Target, a DinB superfamily protein from a Chloroflexota bacterium: MVIEARSSTADLDDARAKLVQSIVGLDDALLDEPGVVGDWSVRQALAHLLAWDAWGVAALVALERGQEFAQPDDDQMNLDWHARTRSLSGETLQRQLRTSRAEMVSLLAGMSDEERAQARYELGGHSMSPDKFIDGFIDHDTEHASEIRAWRKARGHA

Starting design, a 71-residue minibinder: MNAYEEYGELLRQLRALLSSPGLDAPMREHLRVFVEHFTERAPHVSDEEVEDLVEFLQFFLDFRRGVIESN

Here is the predicted structure of the unmutated complex.
């Protein structure tokens, strides 16, 4: 058994596929029902994940170039992205989520193992590498997919 | 307009927002890096992905315009 520690692009794709699967067959009318992720609806949770993907694409480009890159104001970002997804169908949201994640994966696939392991910026006194960066995205997708699945089971939406 | 031409047009519109007074410095930097990335990507965009990327860029353009209008 040899585990290639730097196969995180496959894990990143898998986490997104599981997230998208968690909303398959969900009626668009239910996207705005509150209380799925804490107080949030499914739409709010997906908008939040899409916002972080969009930021993540730019952050990965900046990290590759050795450029500093500011983290956004989380509360304002969530409000803005929720407002912009209010009219989108579940099908369109799924396409957006797949497209944004595919772009992140493409950027990471272009990096060598050394490049992906190397810390490229400081955040609150913590070094950040592309590999450490994507662990957060994998965990984030996994947690919200689990919360959505639990909500669907509890309400009989399976 | 074909999807590659639409891709280019969306980038032009995004680039035009870089001078907007409605973006603070972090948002302007985010937009700049984003636009640079997709500009560099343009000659390598495949037929299989171009329509999805156009949809993504259109959504991002609408988002940035919405933020500018809110500020």
């Amino acid at each position: 058994m040899v585990i290639e520690a730097r196969s995180s692009t496959a894990d990143l794709d898998d986490a997104r596929a599981k997230l998208v699967q968690s909303i398959v067959g969900l009626d668009d009318a239910l996207l705005d029902e509150p209380g799925v992720v804490g107080d949030w609806s499914v739409r709010q949770a997906l908008a939040h994940l899409l916002a972080w993907d969009a930021w993540g694409v730019a952050a990965l480009v900046a990290l590759e170039r050795g450029q500093e890159f500011a983290q956004p104001d989380d509360d304002q970002m969530n409000l803005d992205w929720h407002a912009r997804t209010r009219s989108l169908s579940g099908e369109t949201l799924q396409r957006q989520l797949r497209t944004s994640r595919a772009e992140m994966v493409s950027l990471l696939a272009g990096m060598s193992d050394e490049e992906r392991a190397q810390a490229r910026y400081e955040l609150g006194g913590h070094s950040m590498s592309p590999d450490k960066f994507i662990d957060g995205f994998i965990d984030h997708d996994t947690e919200h997919a689990s919360e959505i699945r639990a909500w669907r089971k509890a309400r009989g939406h399976a | 307009m074909n999807a590659y031409e639409e891709y280019g047009e969306l980038l032009r519109q995004l680039r035009a927002l870089l001078s907007s007074p409605g973006l603070d410095a972090p948002m302007r930097e985010h937009l700049r890096v984003f636009v640079e990335h997709f500009t560099e990507r343009a000659p390598h965009v495949s037929d299989e992905e171009v329509e999805d990327l156009v949809e993504f860029l259109q959504f991002f353009l609408d988002f940035r315009r919405g933020v500018i209008e809110s500020n």

The site is a largely helical face of the target. Nonpolar target residues L50, A51, A54, W55, A58 and V61 form its middle, with polar and charged ones such as R65, R95, Q96 and E103 around them and a stretch from Q67 to L88 alongside. The binder lays its helices 2 and 3 across this face. All structures and outcomes here come from computer prediction, and none has been confirmed by experiment. Each design is compared with the baseline, meaning the best design up to that point.

## Design 1: F38K

F38K is a far poorer predicted binder than the starting design. F38, on binder helix 2, rests against target E103. A lysine might look like a natural partner for that glutamate, but the variant cannot be placed on the target with confidence, so there are no new contacts to interpret. One possibility is that the ring also supports the binder's own fold, which a charged side chain would do badly.

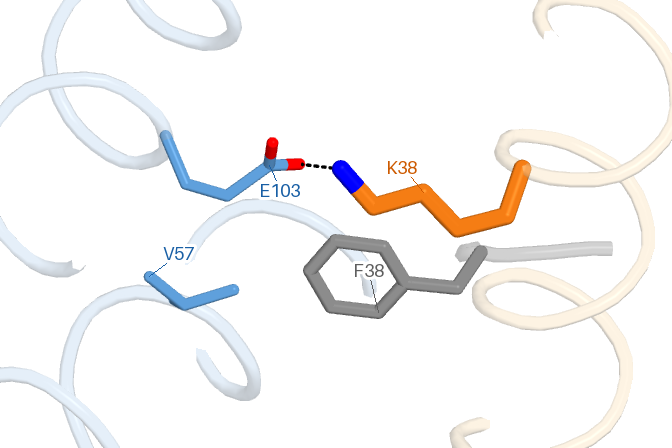
F38K near target V57 and E103, with the old side chain in gray, the new one in orange and target residues in blue. Dashes in these pictures mark polar contacts in a single prediction; the text follows the consensus of the predictions, so the two can differ.

## Design 2: L53T+D62Y

L53T+D62Y brings a large predicted loss. Both positions are on binder helix 3. L53 only grazes target T99 and E103, and threonine keeps just a faint touch on E103. Tyrosine at 62 leans on target R84, which the aspartate hardly reached. Elsewhere, binder F56 gains contact with target E103, but binder P26 leaves target A70 and binder E55 loses its backbone hydrogen bond with target Q96. Threonine is a weaker helix former than leucine and may unsettle the helix, though either edit could be responsible.

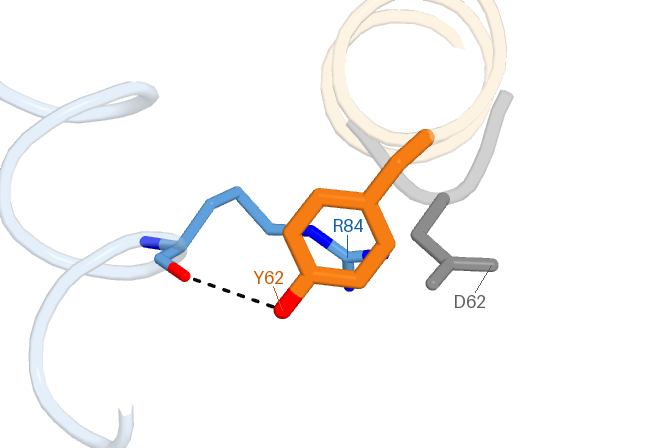
D62Y beside target R84.

## Design 3: F59W

F59W comes out ahead in the prediction. On binder helix 3, F59 lies against target L50, W81, R84, T85, L88 and Q96. Tryptophan keeps L50 and Q96 and trades the others for A51 and A54, while binder F56 also reaches target L50. Alanines leave room for a broad ring to lie close to a helix, so the gain plausibly comes from covering this nonpolar patch better. F59W joins the baseline.

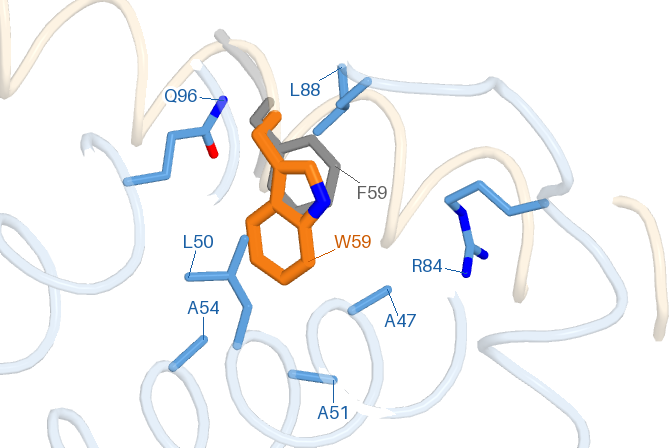
F59W among target L50, A51, A54, R84, L88 and Q96.

## Design 4: F56K

F56K is expected to hurt badly. F56, on binder helix 3, sits against target L50, A54, T99 and S100, and with lysine there the prediction finds no reliable binding arrangement. These target residues are all uncharged, so the likely problem is losing a snug ring and burying a charge in its place.

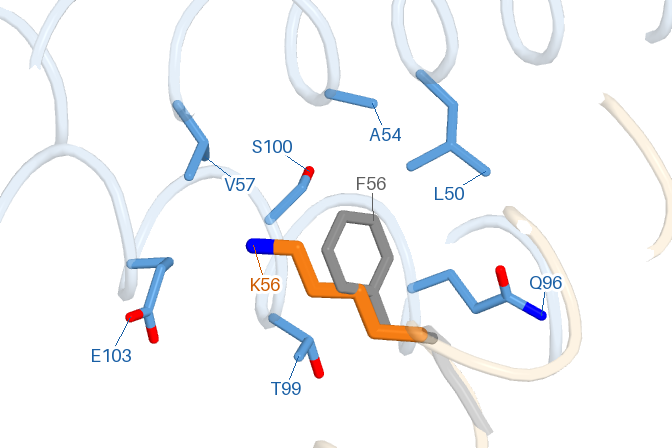
F56K, with the variant overlaid on the earlier design's pose, near target L50, A54, T99 and S100.

## Design 5: F63M

F63M leaves predicted binding about where it was. In the baseline, F63 on binder helix 3 touches target A51 and D80, whereas methionine settles against target W81. A flexible nonpolar side chain apparently finds an equally useful contact, which suggests that the ring is not essential here. The baseline keeps F63.

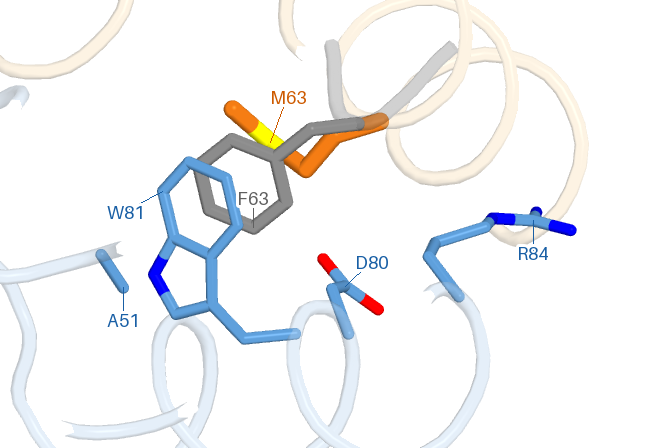
F63M near target A51, D80 and W81.

## Design 6: H30F

H30F is a better predicted binder. The histidine on binder helix 2 contacts target W55 and F69. Phenylalanine keeps W55, gives up F69 and adds A54, A58 and M77. Nearby, binder M27 now meets target P72 and M77, and binder F34 meets target A54. These surroundings are hydrophobic, so a side chain without polar nitrogens probably costs less to bury. H30F is carried forward alongside F59W.

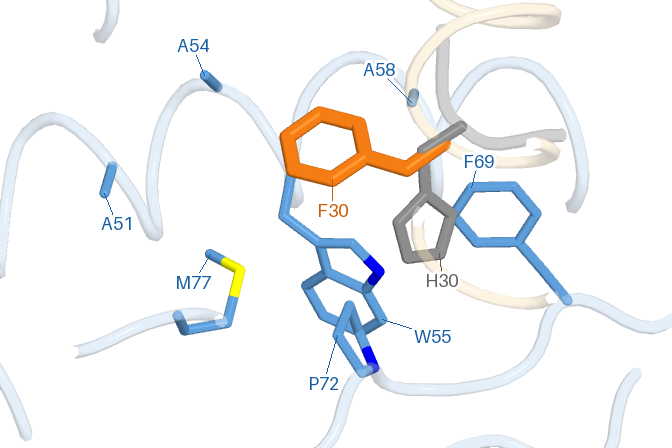
H30F among target A54, W55, A58, F69 and M77.

## Design 7: W59E

With W59E, the design falls behind in the prediction. Tryptophan covers target L50, A51, A54 and Q96, and glutamate retains only Q96. Binder F60 picks up target W81, but binder M27, F34 and D52 lose their contacts with target Q76, A54 and R95, respectively. A smaller, charged side chain seems unable to cover the nonpolar patch, so W59 stays.

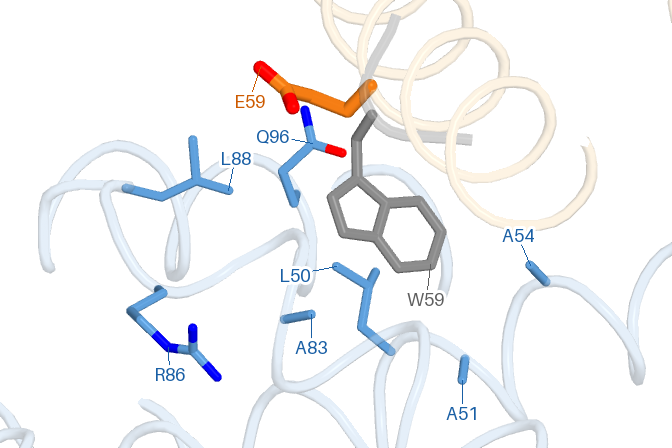
W59E near target L50, A51, A54 and Q96.

## Design 8: F56H+F60L

F56H+F60L is a much poorer predicted binder. On binder helix 3, histidine at 56 forms a hydrogen bond to target Q96 and still touches T99, but gives up the phenylalanine's contacts with L50, A54 and S100. Leucine at 60 loses target A54 and finds no lasting replacement. Other contacts shift too: binder W59 gains target W81, while binder P26 and M27 pull away from target A70, P72 and Q76.

The two edits cannot be separated. Still, together with F56K, the result suggests that position 56 needs nonpolar bulk, and here a new hydrogen bond does not make up for what is lost.

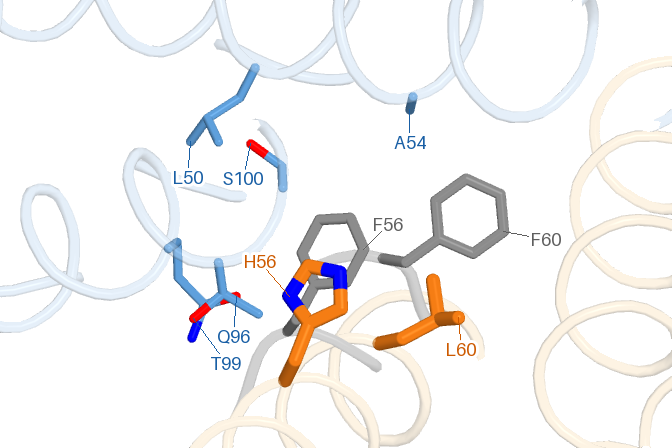
F56H+F60L near target L50, A54, Q96, T99 and S100.

## Design 9: F34Y+Q58E

The prediction puts F34Y+Q58E far behind the baseline. F34, on binder helix 2, touches target A54, and tyrosine keeps that contact and adds V57. Position 58, on binder helix 3, has no persistent target contact as either residue. Elsewhere, binder P26, D52 and E55 lose contact with target A70, R95 and Q96, respectively. Burying the tyrosine hydroxyl could be costly, as could the added negative charge, but the contacts do not single out either edit.

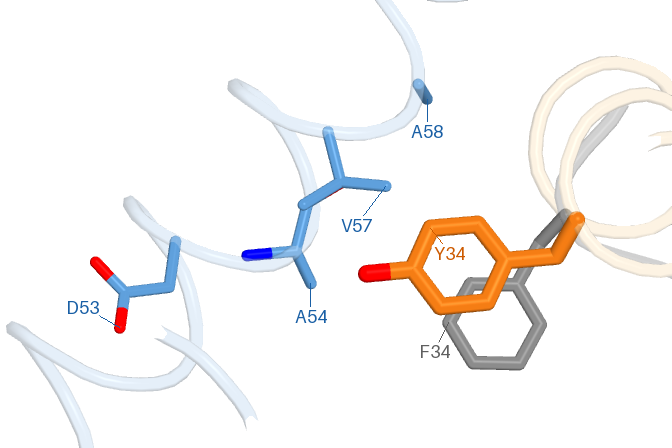
F34Y near target A54 and V57.

## Design 10: N71T

N71T gives a predicted loss. N71 is the binder's last residue, just beyond helix 3, and forms a hydrogen bond to target Q76. Threonine holds no stable contact with the target, and binder M27 loses Q76 as well. The asparagine amide probably has the reach and geometry to hold this glutamine, which the shorter, branched threonine lacks.

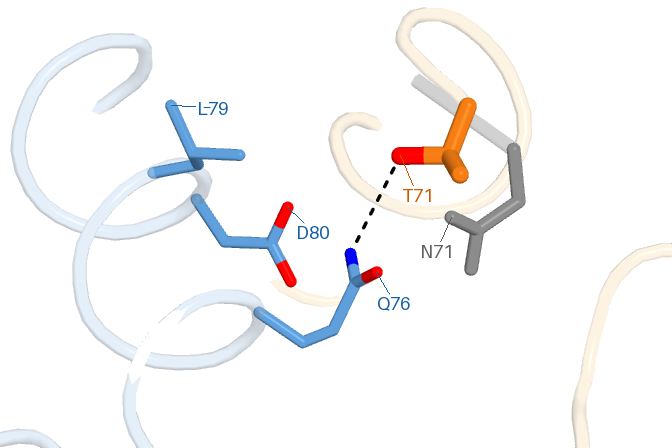
N71T near target Q76, L79 and D80.

## Design 11: M27F+W59F

M27F+W59F is expected to hurt a great deal. M27, on binder helix 2, fits against target P72, Q76 and M77, while phenylalanine there makes no consistent contact. At 59, the restored phenylalanine swings back toward target W81, T85 and L88 and leaves A51 and A54. Binder F30 also loses target M77, and binder F34 loses target A54. Undoing the gain from design 3 probably explains part of the drop. A rigid ring may also fit poorly where methionine can bend, but M27F is not tested alone.

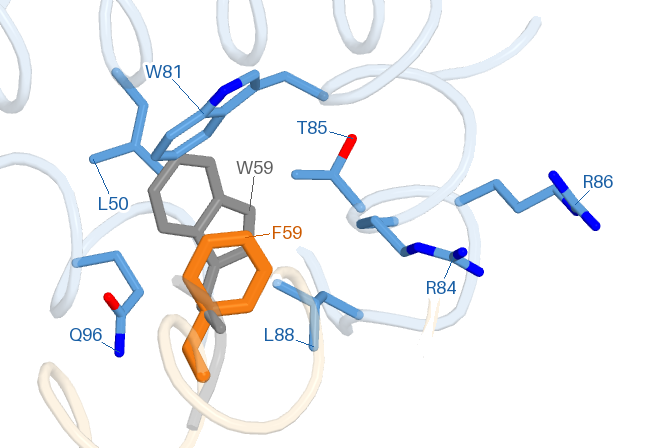
W59F near target L50, W81, T85, L88 and Q96.

## Design 12: E29Q+R64I

E29Q+R64I yields a predicted gain. E29, on binder helix 2, lies against target F69. Glutamine keeps that contact and adds hydrogen bonds to the backbone of target E68 and A70. Position 64, on binder helix 3, stays clear of the target as either arginine or isoleucine. Binder P26 gains target P72, while binder M27 loses target M77 and binder F63 loses target D80.

Unlike glutamate, glutamine can donate a hydrogen bond to a backbone carbonyl, and it brings no negative charge toward target E68. That makes E29Q the more obvious explanation, although an indirect effect of R64I cannot be excluded. Both edits enter the baseline.

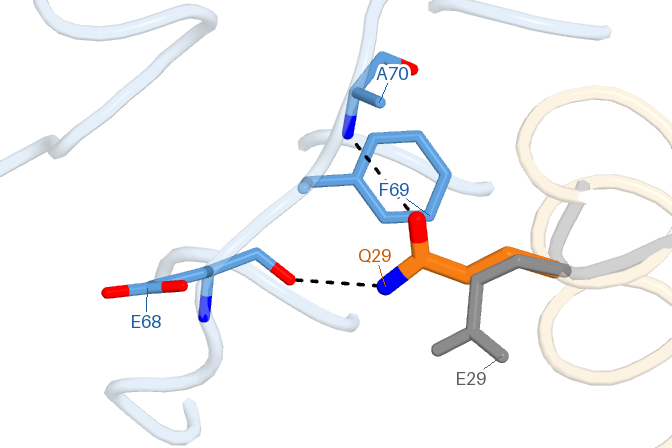
E29Q beside target E68, F69 and A70.

## Design 13: L53Q

L53Q makes no real difference to the prediction. Like leucine, glutamine only brushes target T99 and E103, so this spot on binder helix 3 can apparently take a polar residue. The loss in design 2 therefore more likely reflects threonine specifically, D62Y or their combination than a need for leucine. L53 is retained.

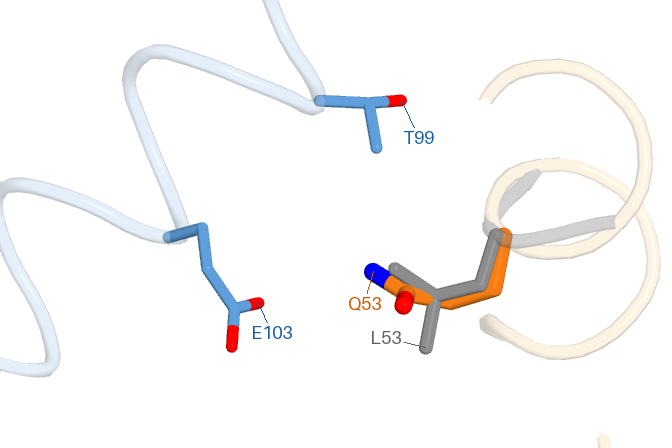
L53Q near target T99 and E103.

## Design 14: F30M

F30M is level with the baseline in predicted binding. Of the phenylalanine's partners, target A54, W55, A58 and M77, methionine keeps only W55, while binder W59 gains target W81. The thinner contacts would not lead you to expect a tie. Taken with H30F, this suggests that being nonpolar matters more at 30 than being aromatic. The baseline keeps F30.

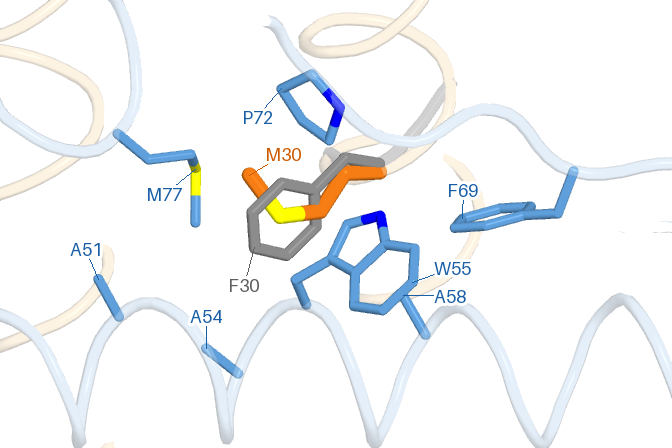
F30M near target A54, W55, A58 and M77.

## Design 15: E55D

E55D is expected neither to help nor to hurt. Both acids at this position on binder helix 3 form a salt bridge with target R95, and the contact with target Q96 becomes a backbone hydrogen bond. The shorter side chain still reaches the arginine, which probably explains the tie. E55 stays.

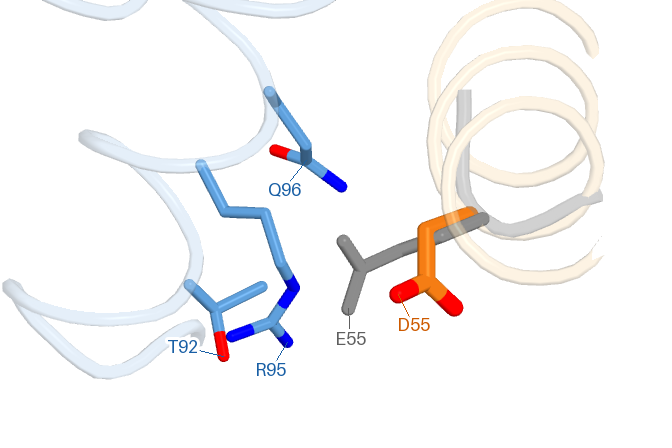
E55D near target R95 and Q96.

## Design 16: R41Q

R41Q comes out about even in the prediction. R41, on binder helix 2, lies against target E103 and forms a salt bridge with it, whereas glutamine has no sustained target contact. The ion pair seems to add little, perhaps because water competes for both charges. The edit is not kept.

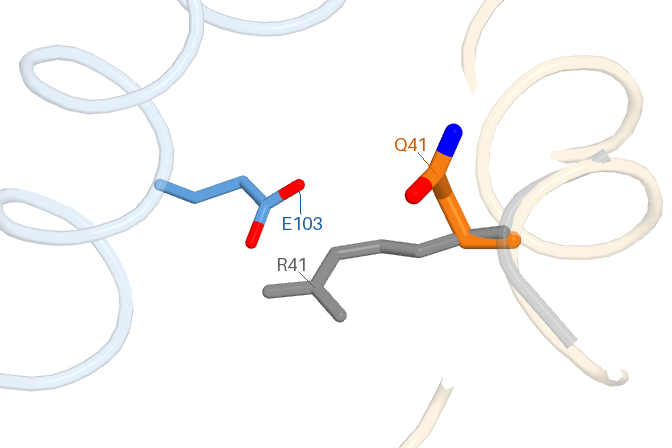
R41Q near target E103.

## The overall best design

The best is design 12, which carries E29Q+H30F+F59W+R64I and is a far better predicted binder than the starting design, with a confidently modelled interface.

Final sequence: MNAYEEYGELLRQLRALLSSPGLDAPMRQFLRVFVEHFTERAPHVSDEEVEDLVEFLQWFLDFIRGVIESN

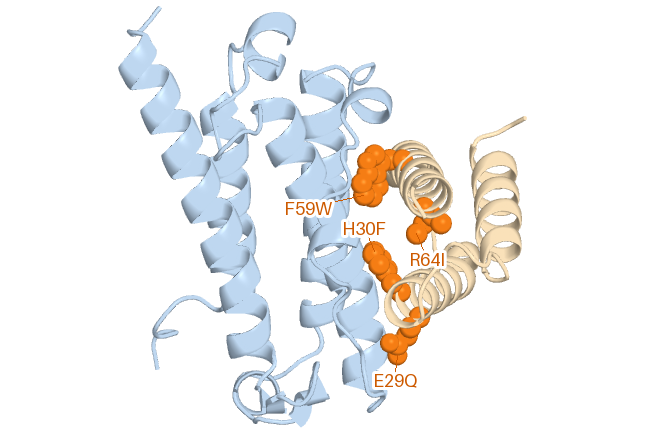
The final complex, with the target in pale blue, the binder in pale orange and the side chains that differ from the start as orange spheres.

## What this target wants

The predictions favor nonpolar coverage of the target helix bearing L50, A51, A54, W55 and A58. Binder positions 30, 56 and 59 carry this core: phenylalanine or methionine at 30, phenylalanine at 56 and tryptophan at 59. They also favor keeping F38, although its contacts do not explain why. Binder M27, F34 and F60 are sensible to retain, with the caveat that each is changed only alongside another edit.

Around the core, the predictions favor neutral amides that can form specific hydrogen bonds: binder N71 with target Q76, and probably binder Q29 with the backbone of target E68 and A70. There is more freedom elsewhere on the binder, where 53 and 41 accept glutamine, 63 accepts methionine and 55 takes either acid opposite target R95.

The main things to avoid, according to the predictions, are replacing the binder's rings at 38, 56 or 59 with charged residues and giving up nonpolar contact in the core for a polar interaction.